The binder covers a mixed surface on the DUF4333 domain-containing protein from Mycobacteroides: the end of a helix rich in lysine, the loop after it, and neighbouring strands that carry acidic, small polar and greasy side chains. The binder is an antibody Fv, with its heavy chain marked H: and its light chain L:. Every verdict on binding here comes from a computed prediction about the interface, and the structures are modelled too; nothing is measured, so real binding remains unknown.

Target sequence: MAEIPKSQLESDLKQAIKAKTGTSMRTVECKGPLKGQIGFKQYCVATAETDGSSAGVEVTATSVKGDGIDYDIEFVPAS

Starting Fv sequence: VH: QVQLVQSGAEVKKPGSSVKVSCKASGGSLSTRYTSWVRQAPGQGLEWMGGIHARLGFTNYAQKFQGRVTITADESTSTAYMELSSLRSEDTAVYYCARLSLSISSRRESAVWGQGTMVTVSS VL: QSVLTQPPSVSGAPGQRVTISCTGGNSNIGSDFYVHWYQQLPGAAPKLLIYGRNSRASGVPDRFSGSQSGTSASLAITGLQADDEADYYCQSFDILNFLWFFGGGTQLTVL

Predicted complex (target, then binder):
Amino acid sequence: MAEIPKSQLESDLKQAIKAKTGTSMRTVECKGPLKGQIGFKQYCVATAETDGSSAGVEVTATSVKGDGIDYDIEFVPAS
Amino acid sequence: QVQLVQSGAEVKKPGSSVKVSCKASGGSLSTRYTSWVRQAPGQGLEWMGGIHARLGFTNYAQKFQGRVTITADESTSTAYMELSSLRSEDTAVYYCARLSLSISSRRESAVWGQGTMVTVSS
Amino acid sequence: QSVLTQPPSVSGAPGQRVTISCTGGNSNIGSDFYVHWYQQLPGAAPKLLIYGRNSRASGVPDRFSGSQSGTSASLAITGLQADDEADYYCQSFDILNFLWFFGGGTQLTVL
Repeated sequence: MAEIPKSQLESDLKQAIKAKTGTSMRTVECKGPLKGQIGFKQYCVATAETDGSSAGVEVTATSVKGDGIDYDIEFVPAS
Repeated sequence: QVQLVQSGAEVKKPGSSVKVSCKASGGSLSTRYTSWVRQAPGQGLEWMGGIHARLGFTNYAQKFQGRVTITADESTSTAYMELSSLRSEDTAVYYCARLSLSISSRRESAVWGQGTMVTVSS
Repeated sequence: QSVLTQPPSVSGAPGQRVTISCTGGNSNIGSDFYVHWYQQLPGAAPKLLIYGRNSRASGVPDRFSGSQSGTSASLAITGLQADDEADYYCQSFDILNFLWFFGGGTQLTVL
């Protein structure tokens, strides 16, 4: 079963957040990997570079093609 | 493909309340944060607040804090916005919308309801 | 409150290029100012045009583009058509405080 490992997902999300929103994150910490199952959800916390404030990130797998997993992200309040 | 379908137009007297519904079809309400945005005649868009039903949070714009209540019923895939103590200035079209920030692997296509006209008059 | 400033109106002739500015830019954490751009035709709900740095929403032609510098963002429309006559809004999201802001809107007239 394809998956994006936790550490790779965290790195990918840091880059994606910067690319999509312009916001530099110091860290992204996910609860686990993103499994290659359409509709699988992963939850992460992104911490801002500037002041250490946090935002929640919900990641949803949307397609699986071979080893590649496409996904959507949605910002949510940090818990 | 998610569609957001809102309840019909309403005419209300000052001091009363209105409750507008927003039903998600072709998908689940609980998968995304749903916003409420209003637009008075000839005026701009104004964000009121929103709800993420599955994650169990709501938040409100400061202007509406204390007058607006946003709820959801996951069993019917329907969000509700209730605005109390209505005044003539609350006459507006009220939209529900999914205002996504980003999609990392797809082009965005924000989803808006058709709008609900609320008229407040004596 | 909204800190996003747009000109109230802009105009251009068919075939020309116009830009619509959106200035304000301190709601996001980070160095870049990105906004979403919406088009609202008369009597219709708003429609997403541009998101992120310069990503076009589904079905939006490439004559619509976004750019940003400092605390300012711009929507550019080239090859103006009569059907572009609409109101245009920028919108930002404060991800730390989970707040959404719209600009005041810009009425585009195609002369």

Residues are numbered sequentially along each chain, not by an antibody scheme. In the starting model, H:Arg32 and H:Arg54 pair with the target's acidic Asp72 and Glu58. The third heavy-chain loop runs along target residues Tyr71 to Phe75, and the third light-chain loop covers Ala48, Ser53, Ser54 and the greasy patch at Phe75, Val76 and Pro77. Each round changes the baseline, meaning the best design so far, and a substitution is kept only when the variant is predicted to bind better.

Q: H:Ser104 sits in the third heavy-chain loop, where its side chain hydrogen-bonds to the backbone of target Tyr71 and rests against that residue. Can you tell me whether H:Ser104Thr improves or worsens binding to the target?

A: It worsens it, by prediction. The new side chain has no reliably modelled placement, so its contacts can't be read. Threonine keeps the hydroxyl but adds bulk, which may be what this close contact tolerates poorly.

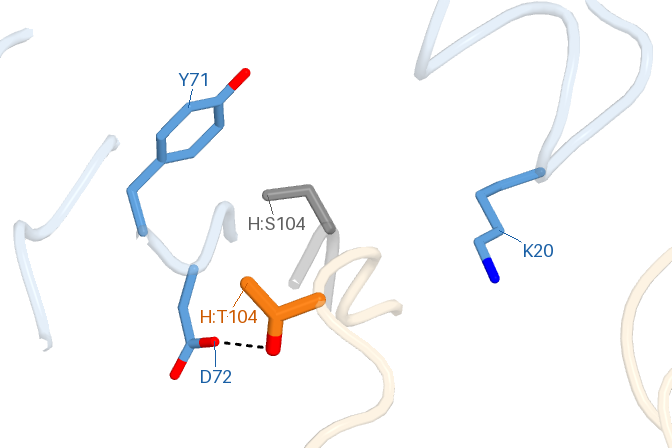
H:Ser104Thr beside target residues Lys20, Tyr71 and Asp72, with the old side chain in gray, the new one in orange and the target in blue. Each close-up shows one of several predicted models, with close polar atoms joined by dashes; the text follows the consensus of the predictions, so the two can differ.

Q: H:Arg54, in the second heavy-chain loop, forms a salt bridge with target Glu58 and lies along target Lys41, a like charge. L:Ile29, in the first light-chain loop, only grazes target Thr50. True or false: the H:Arg54Trp, L:Ile29His variant would outperform the baseline in binding the target.

A: False; it is predicted to underperform by a wide margin. Neither new side chain is placed with confidence. Tryptophan has no charge to pair with Glu58, a likely part of the loss, but the two substitutions arrive together and their shares can't be separated.

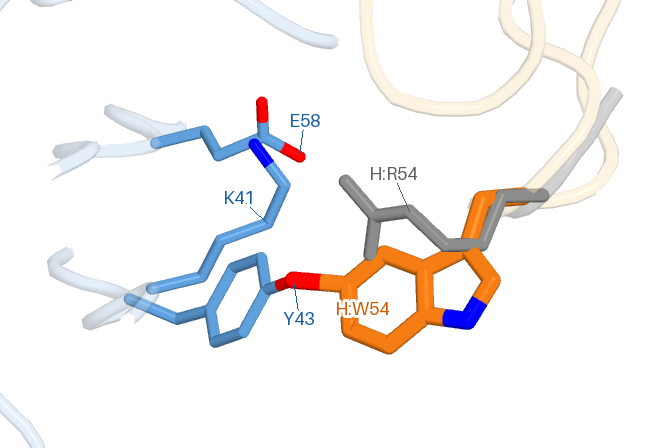
H:Arg54Trp beside target residues Lys41, Tyr43 and Glu58.

Q: L:Ile29 is back in the baseline, with its light touch on target Thr50. Would the binder bind better or worse after L:Ile29Asn?

A: Neither; the prediction is about the same. Asparagine lightly touches target Thr50, Asp51 and Ser53, while nearby L:Asp32 loses its salt bridge with target Lys18 and a backbone hydrogen bond with target Gly22. The small polar contacts possibly offset those losses.

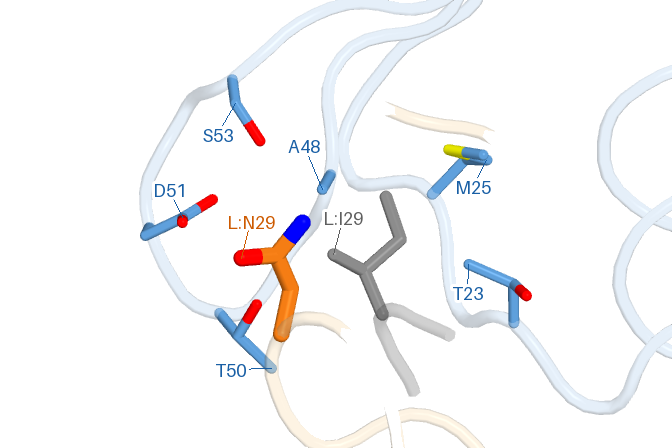
L:Ile29Asn near target residues Thr23, Met25, Ala48, Thr50, Asp51 and Ser53.

Q: H:Ser102, in the third heavy-chain loop, has only slight contact with target Ile73. Does H:Ser102Lys improve complementarity at the interface with the target?

A: No, predicted binding is essentially unchanged. The lysine does form a salt bridge with target Asp72 and lies against it, as opposite charges allow. The contacts don't explain why this brings no gain.

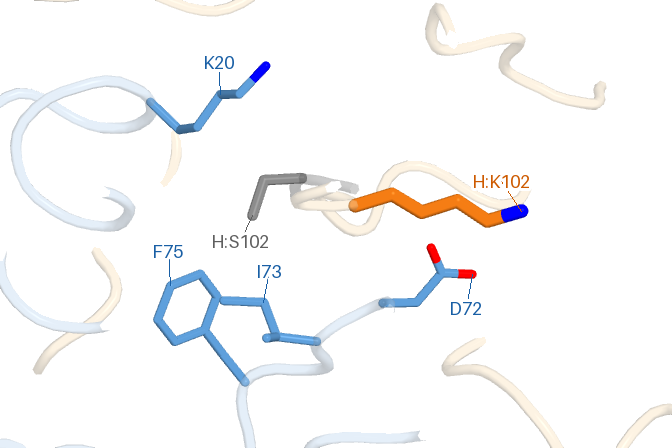
H:Ser102Lys near target residues Lys20, Asp72, Ile73 and Phe75.

Q: The side chain of H:Ser105, further along the same loop, hydrogen-bonds to the backbone of target Tyr71. Can you tell me whether H:Ser105Gly improves or worsens binding to the target?

A: It is predicted to worsen it. The model is unsure of the altered position, but glycine has no side chain with which to make that hydrogen bond, a probable reason for the drop.

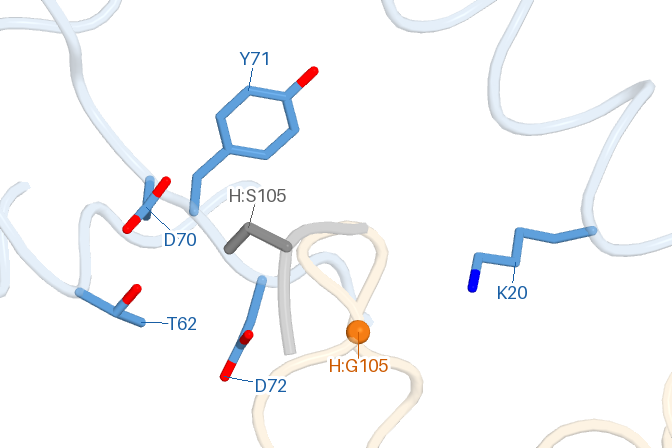
H:Ser105Gly near target residues Lys20, Thr62, Asp70, Tyr71 and Asp72.

Q: L:Gly30, in the first light-chain loop, skims target Gly22, Ser24 and Thr50. True or false: the L:Gly30Asn variant would outperform the baseline in binding the target.

A: False; the model expects it to underperform. The asparagine can't be placed reliably. Glycine is the smallest residue, so there may simply be little room for a side chain here.

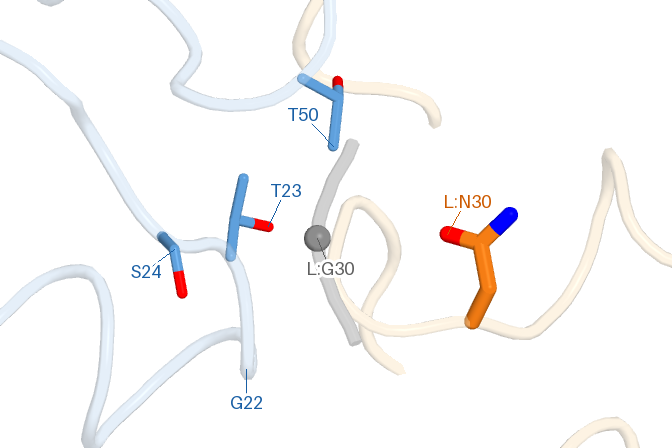
L:Gly30Asn, laid onto the earlier design's pose, near target residues Gly22, Thr23, Ser24 and Thr50.

Q: L:Arg53, in the second light-chain loop, brushes target Ala19 and Lys20, and L:Phe93, in the third, brushes target Phe75. Would the binder bind better or worse after L:Arg53Ala and L:Phe93Met together?

A: Neither; it should be similar, according to the prediction. Both new residues lose steady contact with the target, and the whole pose shifts. H:His52 gains a hydrogen bond to target Glu74 and H:Ser102 a backbone one to target Lys20, while L:Asp32 lets go of target Gly22 and L:Ile95 of target Thr23. Gains and losses may cancel.

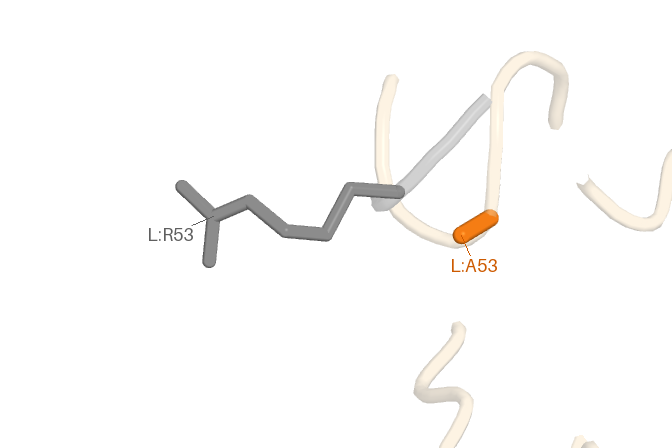
L:Arg53Ala, with the old binder laid onto the new pose and no target residue close enough to be drawn.

Q: H:Leu101, in the third heavy-chain loop, lies against target Phe75, one greasy side chain on another. Does H:Leu101Thr improve complementarity at the interface with the target?

A: Yes, predicted binding improves. Threonine still rests on Phe75 and adds hydrogen bonds to its backbone, from both its side chain and its own backbone. A compact polar residue plausibly suits this strand, though the pose also shifts: H:Ile103 now reaches target Ile17, and L:Arg53 hydrogen-bonds to the backbone of target Lys20. H:Leu101Thr joins the baseline.

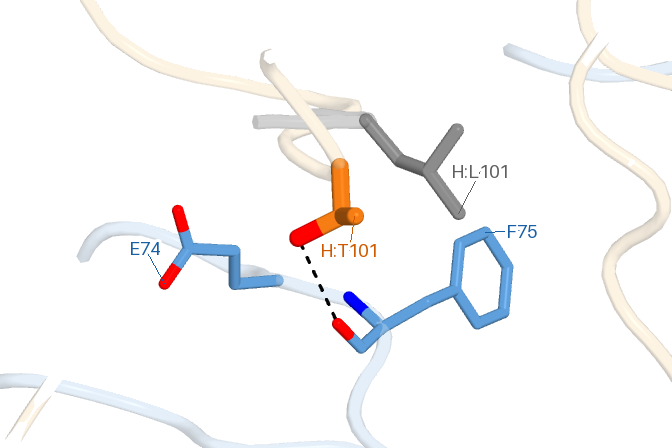
H:Leu101Thr beside target residues Glu74 and Phe75, with the old binder laid onto the new pose.

Q: In the new baseline, H:Arg32, in the first heavy-chain loop, forms a salt bridge with target Glu74, and L:Leu96, in the third light-chain loop, covers target Ala48. Can you tell me whether H:Arg32Met with L:Leu96Gln improves or worsens binding to the target?

A: It worsens it, and the predicted drop is large. Neither replacement is confidently placed. Methionine can't form a salt bridge with Glu74, which may contribute, but the pair doesn't show which substitution costs more.

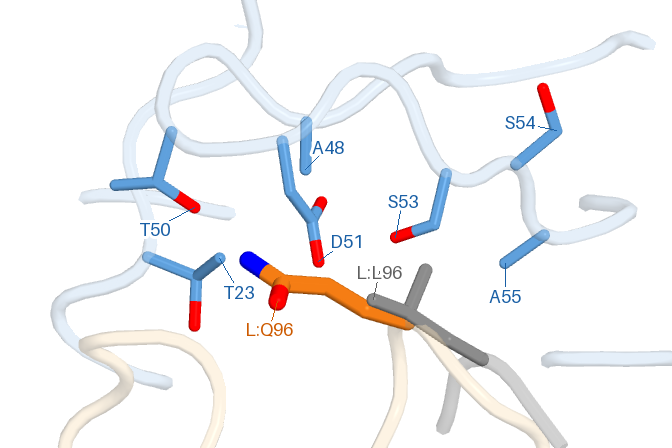
L:Leu96Gln near target residues Thr23, Ala48, Thr50, Asp51, Ser53, Ser54 and Ala55.

Q: H:Ser105 now hydrogen-bonds to target Asp72, and the side chain of L:Arg53 hydrogen-bonds to the backbone of target Lys20 and Thr21. True or false: the H:Ser105His, L:Arg53Leu variant would outperform the baseline in binding the target.

A: False; the two would roughly tie, by prediction. Histidine only skims target Lys20. Leucine can't make the arginine's hydrogen bonds, yet still covers Lys20 and Thr21, and that retained contact may soften the loss. H:Arg54 also settles on target Lys41, and H:Ser104 on target Asp72.

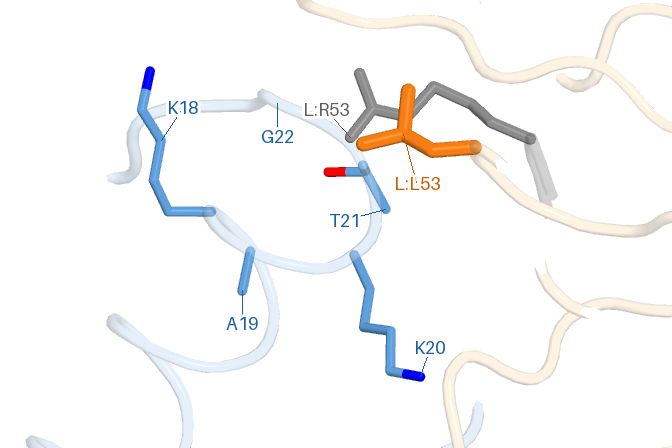
L:Arg53Leu near target residues Lys18, Ala19, Lys20, Thr21 and Gly22.

Q: H:Ser104 now shares a backbone-to-backbone hydrogen bond with target Ile73. Would the binder bind better or worse after H:Ser104Asp?

A: Neither, apparently; predicted binding is about level. The aspartate lies against target Lys20, and H:Arg107 gains a salt bridge with target Asp72. In exchange, H:Ile103 leaves target Ile17 and L:Arg53 loses its hydrogen bond to the backbone of Lys20. The attraction between aspartate and lysine perhaps makes up for some of this.

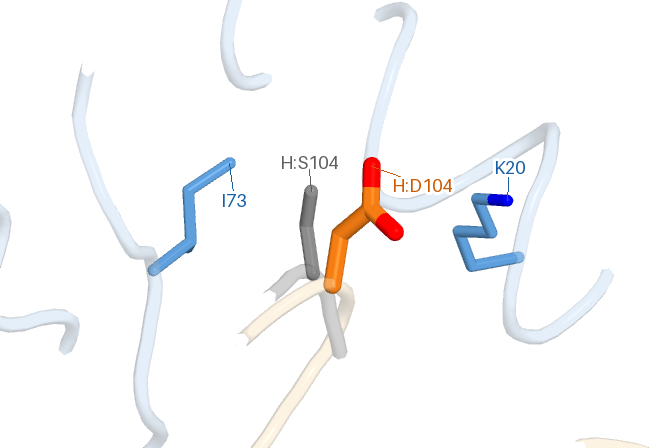
H:Ser104Asp beside target residues Lys20 and Ile73.

Q: H:His52, in the second heavy-chain loop, rests on target Pro77, while L:Ser55, in the second light-chain loop, barely reaches target Lys20. Does H:His52Asn with L:Ser55Arg improve complementarity at the interface with the target?

A: No, binding is predicted to worsen greatly. Neither new residue has a dependable position. Arginine brings a positive charge close to a lysine, a possible source of repulsion, but the loss can't be assigned to either substitution alone.

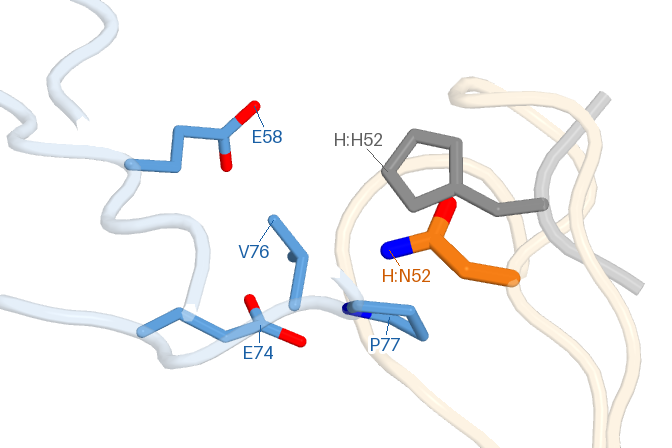
H:His52Asn near target residues Glu58, Glu74, Val76 and Pro77.

Q: H:Thr101 rests on target Phe75 and hydrogen-bonds to its backbone through both side chain and backbone. Can you tell me whether H:Thr101Arg improves or worsens binding to the target?

A: It worsens it, with a large predicted loss. The model can't settle the arginine. Its long, charged side chain is probably too big for a place where compact threonine does well.

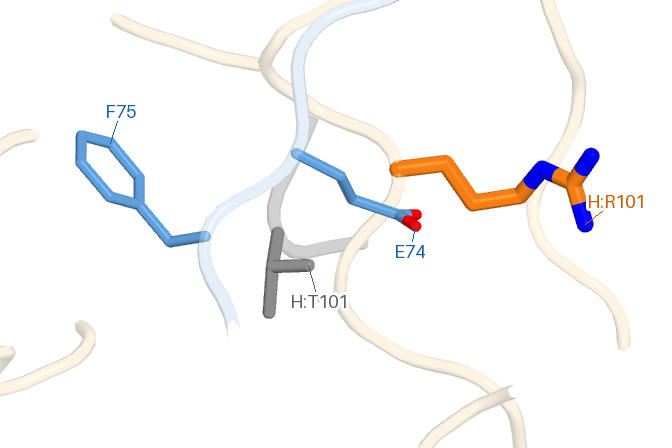
H:Thr101Arg, laid onto the earlier design's pose, beside target residues Glu74 and Phe75.

Q: The same threonine, with the same contacts to target Phe75, is replaced by an aromatic residue. True or false: the H:Thr101Phe variant would outperform the baseline in binding the target.

A: False; it is expected to fall far short. Phenylalanine, too, lacks a confident placement. It is bulky and its side chain can't hydrogen-bond, so a greasy neighbour alone doesn't seem to make this a site for an aromatic ring.

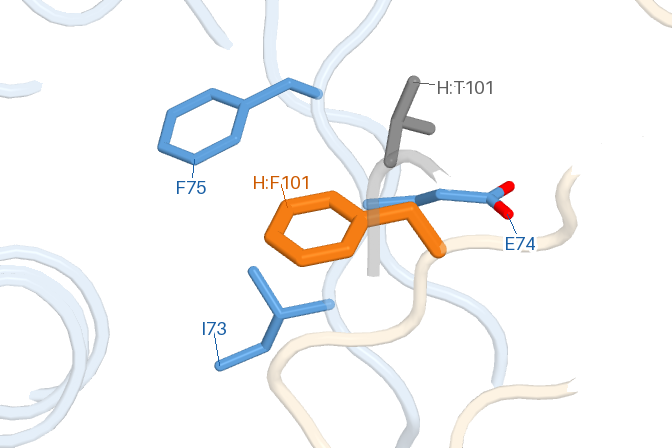
H:Thr101Phe, laid onto the earlier design's pose, near target residues Ile73, Glu74 and Phe75.

Q: H:Ile103 nestles among target Ile17, Lys20, Ile73 and Phe75 and shares a backbone hydrogen bond with Ile73. L:Phe98 covers target Val76 and Pro77. Would the binder bind better or worse after H:Ile103Trp and L:Phe98Met together?

A: Worse, the model suggests. Both new side chains are left without a trustworthy position. Tryptophan is much larger than isoleucine and may not fit among so many neighbours, though the methionine could equally be at fault.

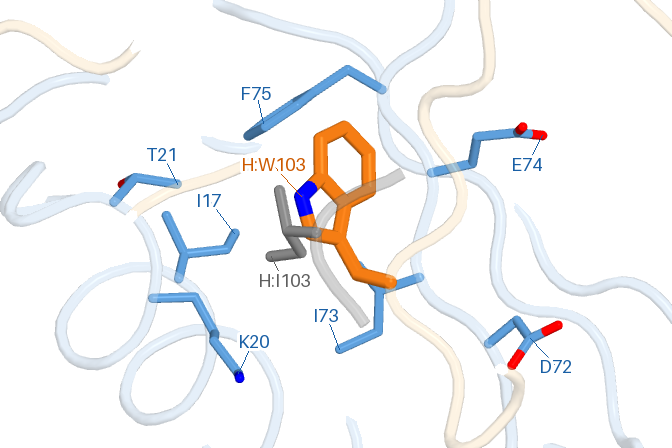
H:Ile103Trp, laid onto the earlier design's pose, near target residues Ile17, Lys20, Thr21, Asp72, Ile73, Glu74 and Phe75.

Q: L:Leu96 is still leucine in the baseline, and its main contact is target Ala48. Does L:Leu96Phe improve complementarity at the interface with the target?

A: Yes, predicted binding improves by a large margin. The phenylalanine covers target Thr23, Met25, Ala48, Ser53, Ser54 and Ala55, and neighbouring L:Ile95 also reaches Ala55. A large aromatic ring likely fills this shallow-sided patch of small residues better than leucine. L:Leu96Phe joins H:Leu101Thr in the baseline.

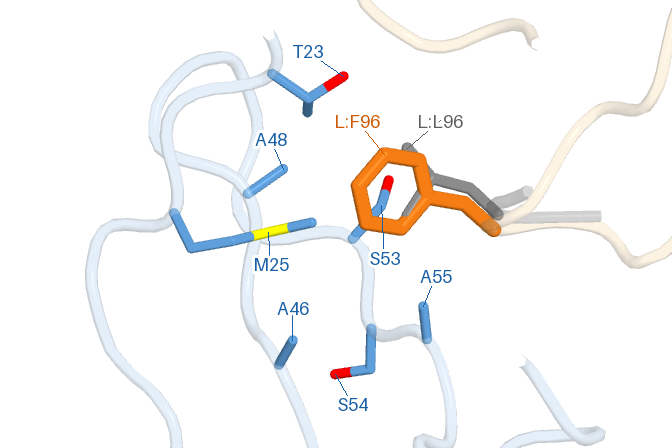
L:Leu96Phe near target residues Thr23, Met25, Ala46, Ala48, Ser53, Ser54 and Ala55.

Q: L:Phe96 now spreads over target Thr23, Met25, Ala48, Ser53, Ser54 and Ala55. Can you tell me whether L:Phe96Met improves or worsens binding to the target?

A: It worsens it, by prediction. Methionine keeps most of these contacts but loses Thr23, and L:Ile95 trades Ala55 for target Thr21. Since the contacts change so little, the lost aromatic ring is a reasonable suspect, not a proven one.

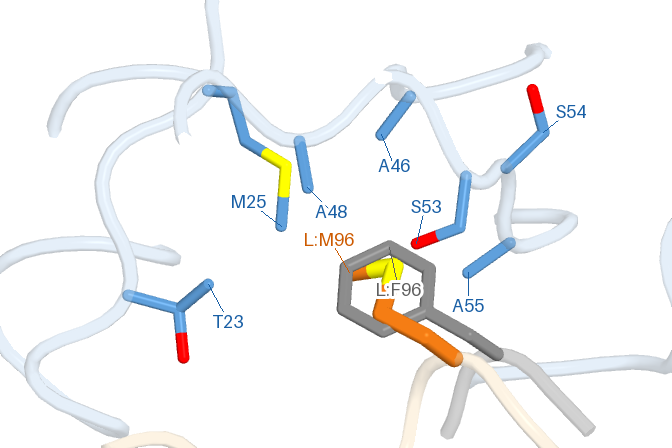
L:Phe96Met near target residues Thr23, Met25, Ala46, Ala48, Ser53, Ser54 and Ala55.

Q: H:Leu55, in the second heavy-chain loop, rests on target Val76, while H:Ser100, in the third, has no steady contact with the target. True or false: the H:Leu55Tyr, H:Ser100Ile variant would outperform the baseline in binding the target.

A: True; it is predicted to outperform it. Tyrosine covers target Tyr43, Glu58, Val76 and Pro77 and hydrogen-bonds to Glu58, combining aromatic surface with a polar group. H:Ile100 still makes no steady contact. The tyrosine is thus the likelier contributor, but neither substitution is tested alone. Both are carried forward.

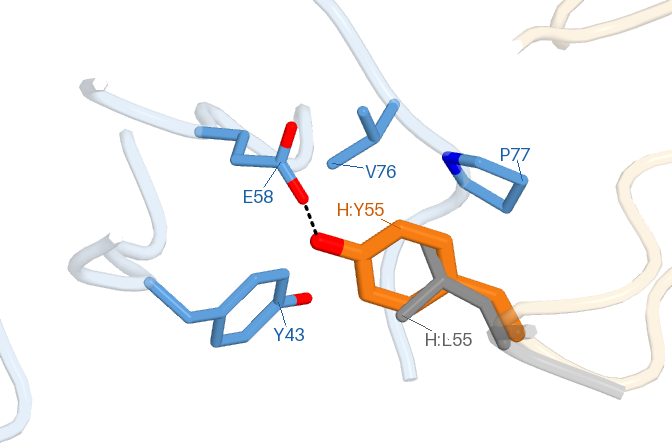
H:Leu55Tyr near target residues Tyr43, Glu58, Val76 and Pro77.

This last variant is the best design overall, predicted to bind far better than the start. It carries H:Leu101Thr, L:Leu96Phe, H:Leu55Tyr and H:Ser100Ile.

Final Fv sequence: VH: QVQLVQSGAEVKKPGSSVKVSCKASGGSLSTRYTSWVRQAPGQGLEWMGGIHARYGFTNYAQKFQGRVTITADESTSTAYMELSSLRSEDTAVYYCARLITSISSRRESAVWGQGTMVTVSS VL: QSVLTQPPSVSGAPGQRVTISCTGGNSNIGSDFYVHWYQQLPGAAPKLLIYGRNSRASGVPDRFSGSQSGTSASLAITGLQADDEADYYCQSFDIFNFLWFFGGGTQLTVL

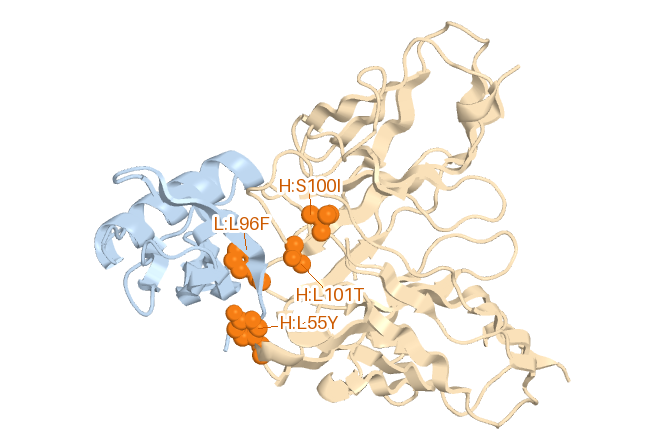
The whole final complex, with the target in pale blue, the binder in pale orange and the side chains that differ from the start as orange spheres.

Q: What does this target want from a binder?

A: The predictions favor an aromatic ring at L:96, over the patch from target Thr23 to Ala55: phenylalanine beats both leucine and methionine there. At H:101, beside target Phe75, they favor compact, hydrogen-bonding threonine over leucine, arginine or phenylalanine. At H:55, tyrosine looks well suited to target Glu58 and its greasy neighbours, with the caveat that it arrives alongside H:Ser100Ile.

Arginines at H:32 and H:54 match the target's acidic Glu74 and Glu58, and keeping them looks prudent, although each is replaced only in a pair. The same caution covers H:His52, H:Ile103 and L:Phe98. Serine is a safe choice at H:104, where threonine does worse and aspartate merely ties; at H:105, glycine does worse, while histidine ties in a pair. L:Gly30 is best left small.

What to avoid, on these predictions, is bulk at H:101 and a side chain at L:30. A new contact is also no guarantee: the salt bridge from H:Ser102Lys brings no predicted gain.